Nanobody design against an MmcQ/YjbR family protein

The target is an MmcQ/YjbR family DNA-binding protein from Weissella minor.

Target sequence: MTSEKMAELILNHTGGYEKNNFPQTKGMDAMQVLRNQHSDKIFAIIFEQAQQLLINLKLTPEHVSELRQEVGIYPGYHMSKKHWITINYEEAALSEHEFLAMASESVQLTQK

Starting nanobody, numbered sequentially along the chain: EVQLVESGGGLVQAGGSLRLSCVASGITDYLNWPAWYRQPPGNERDWVATIFGDSITYADSVKGRFTVSRDNAKNTLYLQMNSLEPEDTATYYCWDQENNIWGQGTLVTVSS

Predicted complex (target, then binder):
Amino acid sequence: MTSEKMAELILNHTGGYEKNNFPQTKGMDAMQVLRNQHSDKIFAIIFEQAQQLLINLKLTPEHVSELRQEVGIYPGYHMSKKHWITINYEEAALSEHEFLAMASESVQLTQK
Amino acid sequence: EVQLVESGGGLVQAGGSLRLSCVASGITDYLNWPAWYRQPPGNERDWVATIFGDSITYADSVKGRFTVSRDNAKNTLYLQMNSLEPEDTATYYCWDQENNIWGQGTLVTVSS
Repeated sequence: MTSEKMAELILNHTGGYEKNNFPQTKGMDAMQVLRNQHSDKIFAIIFEQAQQLLINLKLTPEHVSELRQEVGIYPGYHMSKKHWITINYEEAALSEHEFLAMASESVQLTQK
Repeated sequence: EVQLVESGGGLVQAGGSLRLSCVASGITDYLNWPAWYRQPPGNERDWVATIFGDSITYADSVKGRFTVSRDNAKNTLYLQMNSLEPEDTATYYCWDQENNIWGQGTLVTVSS
């Protein structure tokens, strides 16, 4: 799984578009920022750290709390910890279906 | 709904200083990735500075003269502008990238 393929997989499933409005900021121009097509809000951020593929997704606070103990799932990196998680794709034991369901939840929560 | 209001603009002599404020309302936590942009008369908006987690990044044209800070308890972003030059004349905007919301702007005029 590459960051480009992950972005393509998510956008094909959820809709939305990719736009990073920080092209002048070092390190941040390497991130892929996925936006809700209706609201233009960020629903996912794909990035790499230490050669590991990571993604930030927005979930309900209840769902964030339920996932706190799961392997490969962390509090949202550089995001509000109440609403955002970071998934380490290689460490997490998520099926593609489970992963895309979480991406769809993030899209739904950013609709308006 | 998220709303951003900038203030602190005005007329200042070259070499002077100003402090801009951006107050956020309608947020449930704090702004994750706020930024300052500016629009010189007759030109497009230019990036000035971004807060990304614990890191702050500046455009080369303002580095060493401008300082960004924030007070999360007041949901306020600040831009301290020192050693102002006529080329700094612009309408200054704050931006919430997560929610894709811009403030209405505050005008800074630097006279020679």

All structures and changes in binding are computational predictions, not measurements.

Trial 1. The binder mutation p.Phe52Tyr adds a hydroxyl to a CDR2 ring that rests against target Met28, Met31 and His78. Predicted binding is essentially unchanged. Tyrosine keeps the same neighbours, suggesting that the ring does the work and the hydroxyl adds little. The starting design remains the parent.

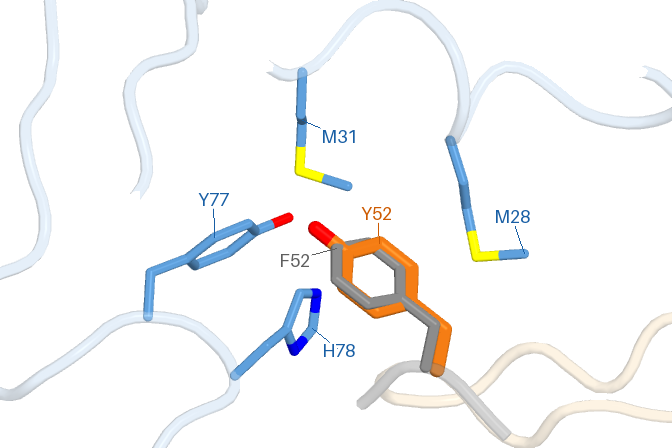
The p.Phe52Tyr site with target Met28, Met31, Tyr77 and His78, showing the old side chain in gray, the new one in orange and target residues in blue. Only one of the repeated predictions is pictured each time, with dashes for its possible hydrogen bonds; the description keeps to bonds found in a majority of the models.

Trial 2. The mutations p.Asp29Arg, p.Asn32Asp and p.Asn100Ile are made together. In CDR1, Asp29 and Asn32 hydrogen-bond to target Ser80, and Asn32 also touches target Met79; in CDR3, Asn100 lies against target Asp40. The variant is far inferior by the score and is discarded. The model cannot place it reliably. The altered charges may disturb the bonds to Ser80, but no single mutation can be blamed.

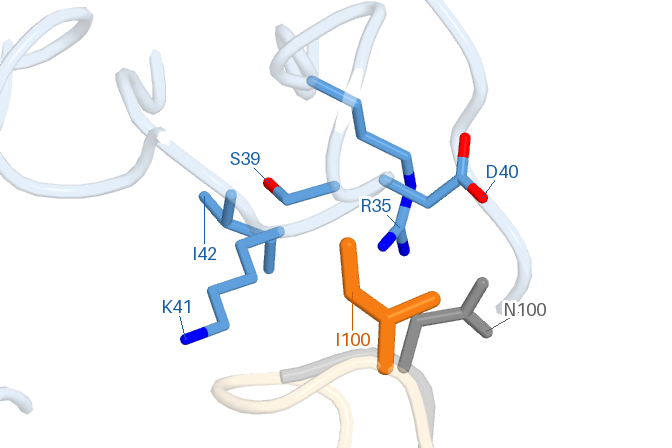
The p.Asn100Ile site, overlaid on the parent's pose, with target Arg35, Asp40 and Lys41.

Trial 3. In CDR2, p.Gly53Leu replaces a glycine that only grazes target His78. Predicted binding is reduced, and the glycine stays. No dependable pose emerges, so contacts offer no explanation. The loop may need glycine's small size or backbone freedom.

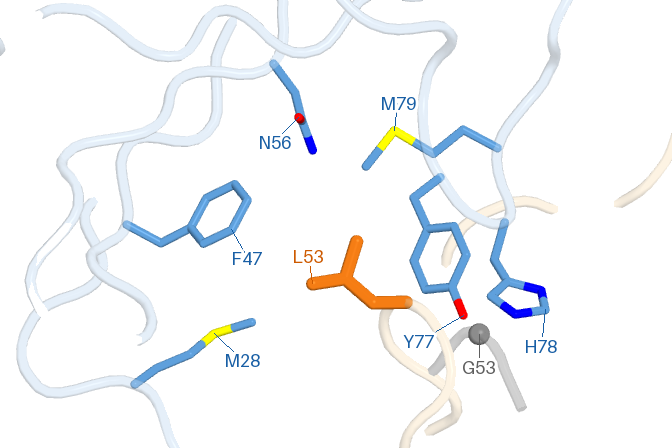
The p.Gly53Leu site with target Tyr77, His78 and Met79.

Trial 4. The CDR3 mutation p.Asn99Leu replaces a polar side chain lying against target Lys41. The modelled interface improves greatly, and this variant becomes the parent. Leucine itself only brushes Lys41. Elsewhere, binder Ala35 and Tyr37 reach target Phe22, while binder Trp33 gains target Val33 and loses both its contact with Met79 and its bond to the His78 backbone. The local contact hardly explains so large a gain, which may reflect a resettling of the whole binder.

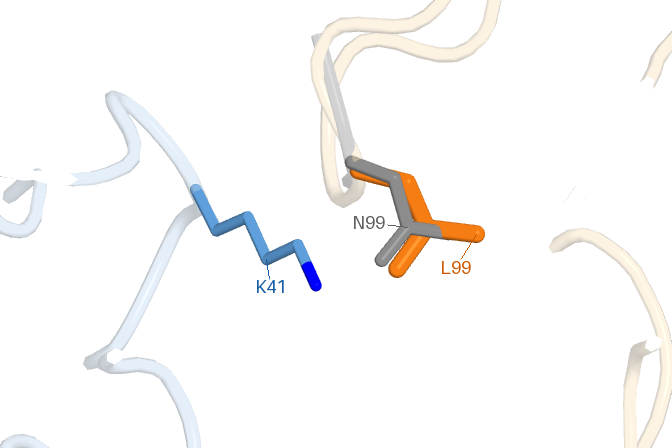
The p.Asn99Leu site with target Lys41.

Trial 5. This trial combines p.Tyr30Phe, p.Phe52Leu and p.Asn100Gly. In the parent, Tyr30 touches target Ser80, Asn100 touches target Asp40, and Phe52 sits among target Thr25, Met28, Ile45, His78 and Met79. The variant is much less likely to bind, by the model, and is dropped. Its placement is uncertain. Losing a well-surrounded ring at position 52 is a plausible cause, though the other mutations may contribute.

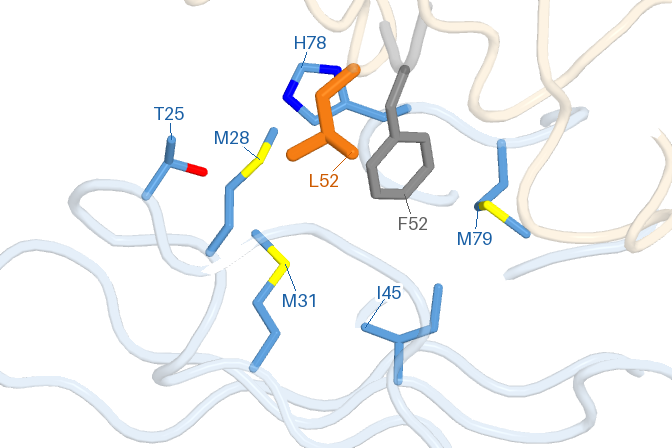
The p.Phe52Leu site with target Met28, Ile45, His78 and Met79.

Trial 6. The mutations are p.Asp54Glu, p.Ser55Gln and p.Asn100Ser. In CDR2, Asp54 skims target His78 and Ser55 skims target Thr25 and Lys26, while Asn100 contacts target Asp40. The variant is about level with the parent by the score, so the parent stands. Glu54 and Ser100 keep their predecessors' contacts. Gln55 lies closer against Thr25 and Lys26 and bonds to the Lys26 backbone, but binder Phe52 loses target Ile45. These changes may offset each other.

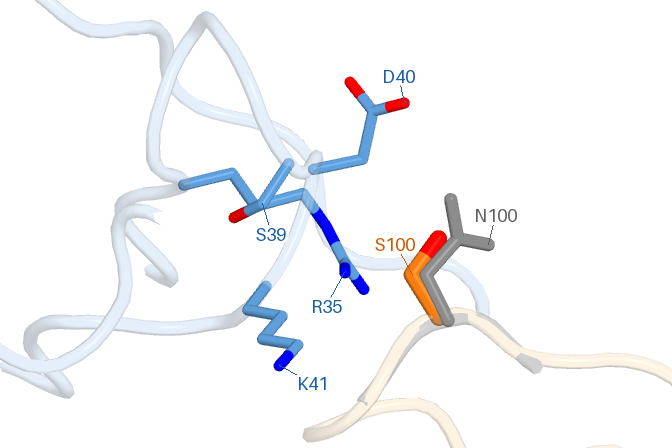
The p.Asn100Ser site with target Arg35, Ser39, Asp40 and Lys41.

Trial 7. Here p.Phe52Trp accompanies p.Glu98Asp and p.Asn100Asp. Phe52 occupies the patch around target Met28 and His78, and Asn100 meets target Asp40. In CDR3, Glu98 pairs its backbone with that of target Ile42, touches Met79 and hydrogen-bonds to Trp84. The combination is predicted to destabilize the complex severely and is rejected. With no trustworthy pose, the causes are conjectural: tryptophan may be too bulky, Asp98 too short, or Asp100 repelled by target Asp40.

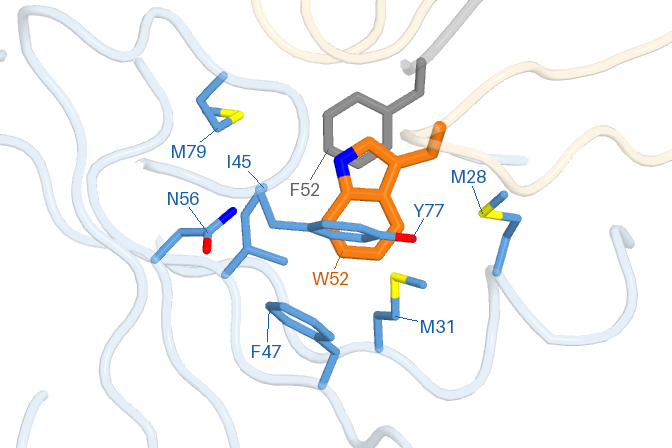
The p.Phe52Trp site with target Met28, Met31, Ile45 and Met79.

Trial 8. The mutations p.Asp29His and p.Tyr30Val alter CDR1 residues that contact target Ser80, while p.Phe52Leu replaces the ring beside target Met28 and His78. Predicted binding is sharply reduced, and the parent is kept. Again the model finds no convincing arrangement. Leu52 is shared with trial 5, which casts suspicion on it without isolating its effect.

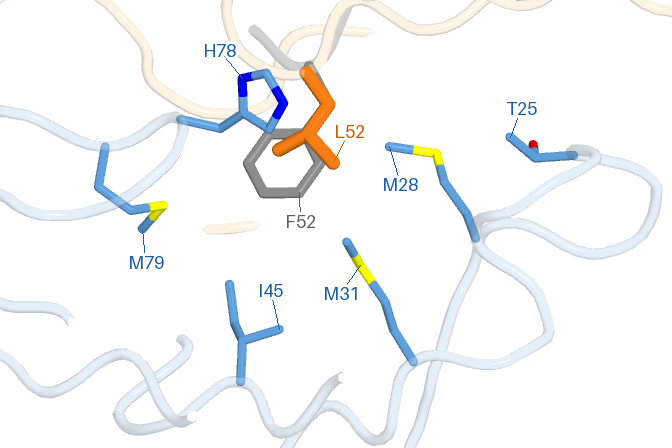
The p.Phe52Leu site with target Thr25, Met28, Met31 and His78.

Trial 9. This variant carries p.Tyr30Met, p.Trp33Phe and p.Asn100Ser. Tyr30 touches target Ser80 and Asn100 target Asp40, while Trp33, in CDR1, contacts target Phe22, Met31, Val33, Ile42 and Ile45. The variant is superior by the score, and all three mutations pass into the new parent. Met30 and Ser100 keep the same partners, and Phe33 nestles against target Phe22, Ile45 and Met79. Target Phe22 gains binder Phe52 but loses binder Ala35, Tyr37 and Trp47, and binder Thr57 reaches target Met28. The smaller ring may fit this hydrophobic patch better, but the credit belongs to the set.

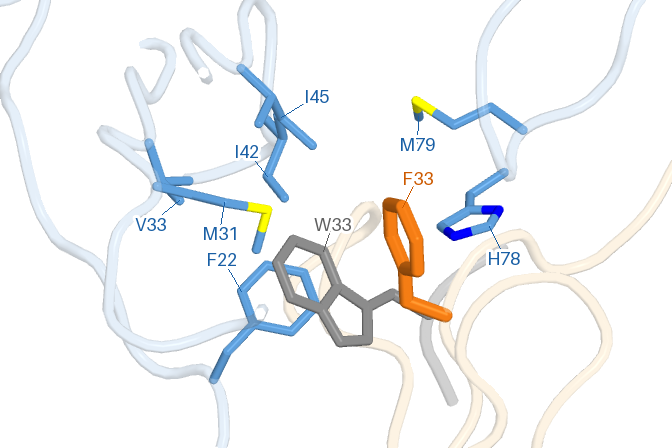
The p.Trp33Phe site with target Phe22, Met31, Ile45 and Met79.

Trial 10. In CDR3, p.Gln97Tyr replaces a glutamine that touches target Asn21 and Phe22 and hydrogen-bonds to the Asn21 backbone and to Arg35. The mutation is predicted to stabilize the complex and is carried forward. Tyrosine gives up the side-chain bonds but keeps its backbone bond to Arg35, and spreads across Asn21, Phe22 and Pro23. Binder Ser100 now bonds to target Arg35 and the Asp40 backbone, though binder Thr57 leaves target Met28. A flat ring probably suits this loop, with serine taking over the polar role.

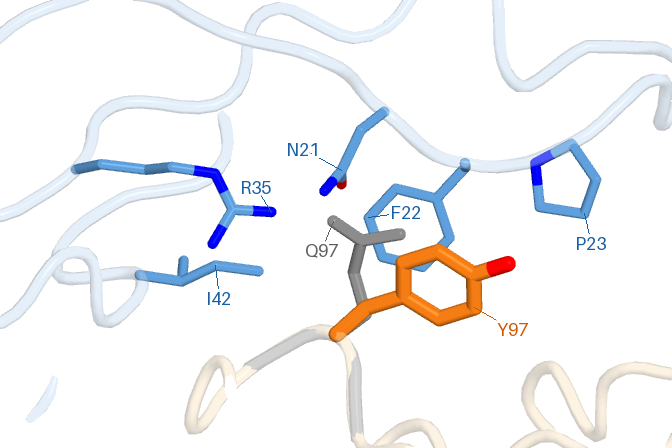
The p.Gln97Tyr site with target Asn21, Phe22, Pro23 and Arg35.

Trial 11. The mutation p.Gly53Lys puts a long, positive side chain where glycine makes only faint contact with target His78. The modelled interface deteriorates markedly, and the mutation is discarded. Lysine lies against His78 but brings its charge near target Lys81. Binder Met30 loses target Ser80, and binder Phe52 loses target Met31. Repulsion may contribute, but since neutral leucine also fared poorly, limited room or a need for glycine's flexibility is the likelier common cause.

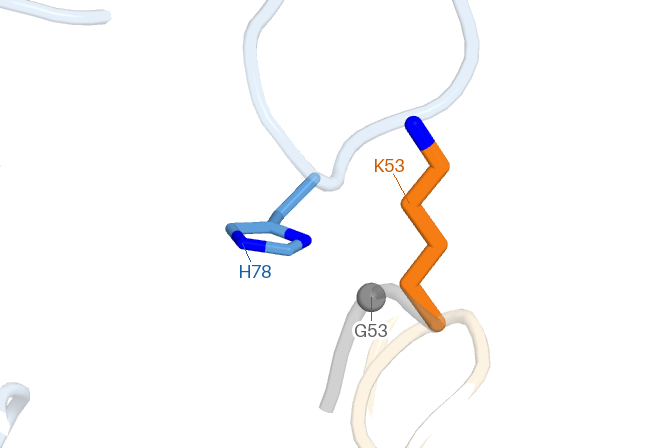
The p.Gly53Lys site with target His78.

Trial 12. With p.Phe33Leu, an aliphatic side chain replaces the ring that contacts target Phe22, Ile45 and Met79. Predicted binding is about the same, and the parent retains Phe33. Leucine holds Phe22 and Met79 but loses Ile45, while framework Trp47 of the binder gains target Thr25. Hydrophobic bulk seems to matter more here than aromaticity.

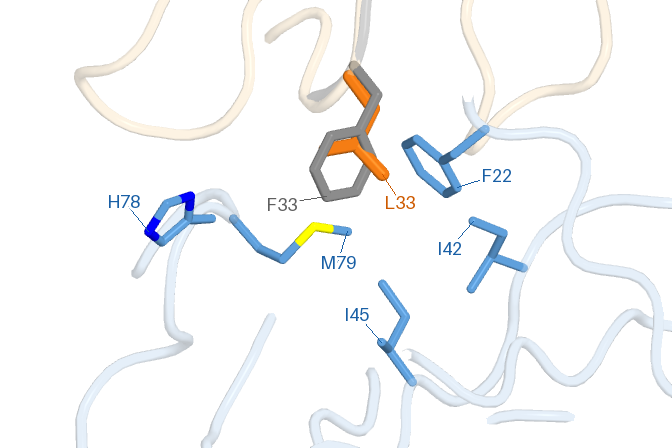
The p.Phe33Leu site with target Phe22, Ile45 and Met79.

Trial 13. The mutation p.Tyr97Ile substitutes a branched side chain for the ring covering target Asn21, Phe22 and Pro23. By the model, this variant is less likely to bind, so tyrosine stays. Isoleucine keeps Asn21, Phe22 and the backbone bond to Arg35, but Pro23 passes to binder Thr50, and binder Ser100 loses its bonds to target Arg35 and Asp40. Hydrophobicity alone appears insufficient; the ring may also help position CDR3.

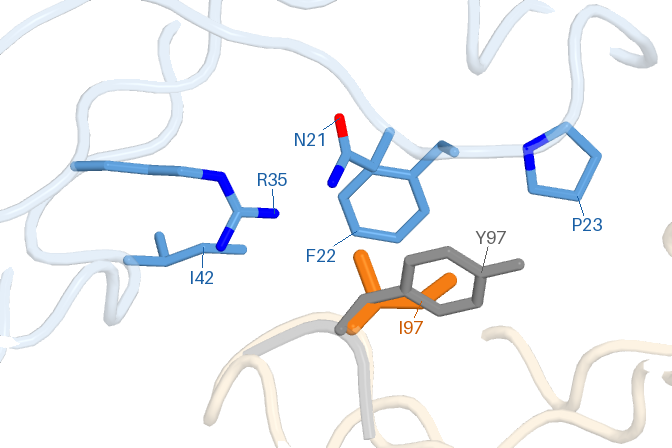
The p.Tyr97Ile site with target Asn21, Phe22, Pro23 and Arg35.

Trial 14. The mutation p.Glu98Tyr replaces the glutamate that pairs with the backbone of target Ile42 and rests against Met79 and Trp84. By the score, the variant is greatly inferior, and it is set aside. Tyrosine preserves the backbone pairing, trades Met79 for Lys41 and bonds to target Lys58. However, binder Asp29 and Met30 lose their hold on target Ser80, and binder Asn32 loses target Met79. The bulky ring probably displaces CDR1 from this loop.

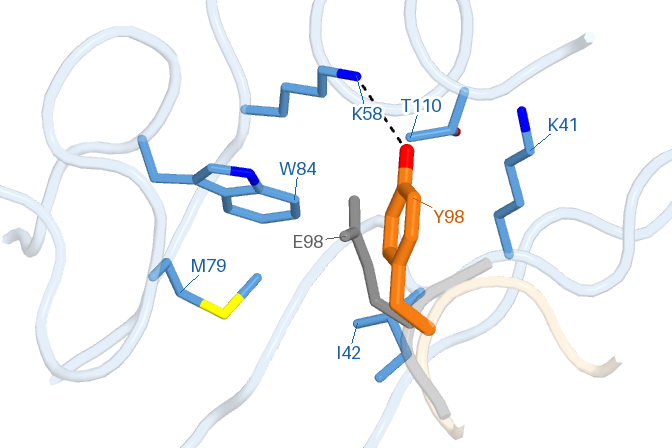
The p.Glu98Tyr site with target Lys41, Ile42, Lys58, Met79 and Trp84.

Trial 15. In CDR1, p.Asp29Ser shortens a residue that hydrogen-bonds to target Ser80 and touches His83. The model sees little change in binding, and the parent keeps Asp29. Serine makes only glancing contact with either residue, and binder Met30 also loses Ser80. These particular contacts therefore seem dispensable.

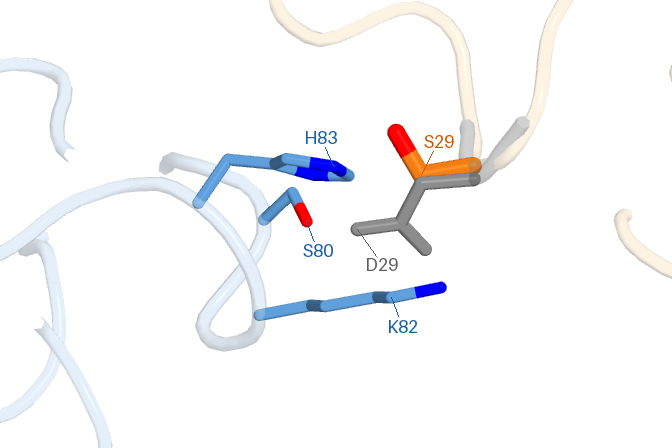
The p.Asp29Ser site with target Ser80, Lys82 and His83.

Trial 16. The mutations p.Thr50Leu, p.Glu98Tyr and p.Ser100Tyr are combined. Thr50, in CDR2, grazes target Pro23; Glu98 contacts target Ile42, Met79 and Trp84; and Ser100 bonds to target Arg35 and Asp40. Predicted binding is reduced, and none is adopted. Leu50 reaches target Phe22, Pro23 and Met28. Tyr98 bonds to target Lys58 but loses the Ile42 backbone pairing, and Tyr100 exchanges serine's bonds for one to target Lys19. CDR1 again loses contacts with target Met79 and Ser80, which points to Tyr98, as in trial 14.

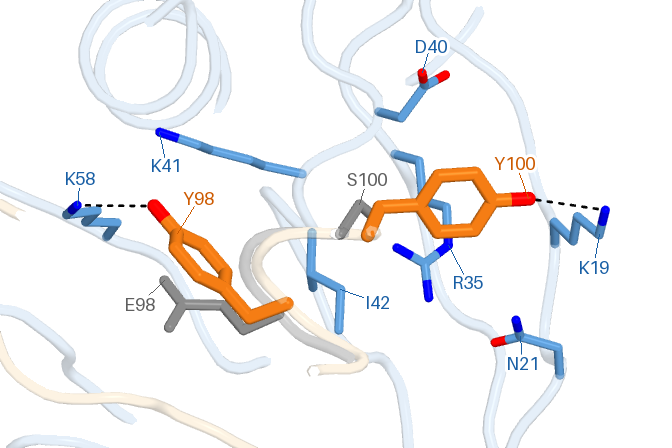
The p.Glu98Tyr and p.Ser100Tyr sites with target Lys19, Arg35, Asp40, Ile42 and Lys58.

The best design comes from trial 10 and carries p.Tyr30Met, p.Trp33Phe, p.Gln97Tyr, p.Asn99Leu and p.Ser100 in place of Asn100. It is far superior to the start by the score, and its interface is predicted with confidence.

Final sequence: EVQLVESGGGLVQAGGSLRLSCVASGITDMLNFPAWYRQPPGNERDWVATIFGDSITYADSVKGRFTVSRDNAKNTLYLQMNSLEPEDTATYYCWDYELSIWGQGTLVTVSS

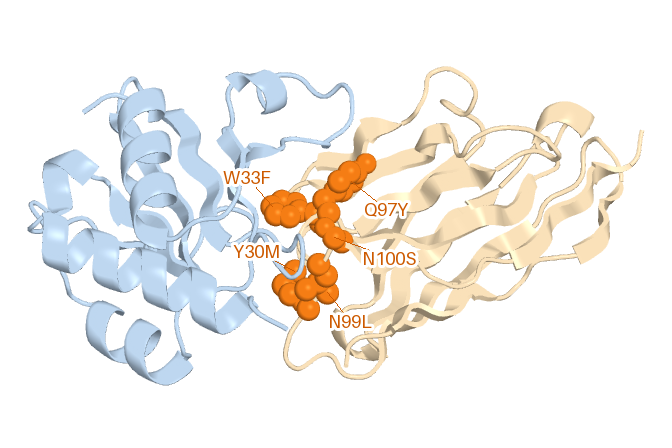
The final complex, with the target in pale blue, the binder in pale orange and side chains that differ from the start as orange spheres.

The predictions favor a binder that covers the target's hydrophobic surface around Phe22, Met28, Ile45 and Met79. Phenylalanine or leucine serves at binder position 33, and phenylalanine or tyrosine at 52. In CDR3, they favor tyrosine at 97 over target Asn21 to Pro23, glutamate at 98 beside target Ile42 and Trp84, and leucine at 99 near target Lys41. Serine at 100 supplies hydrogen bonds to target Arg35 and Asp40, though its separate benefit is untested. CDR1 is best kept against target Met79 and Ser80, with some latitude at position 29.

The predictions disfavor large side chains in place of Gly53, isoleucine at 97 and tyrosine at 98. Leucine and tryptophan at 52 are suspect, but were tried only alongside other mutations. Throughout, a new contact appears worthwhile only when the rest of the binder stays well seated.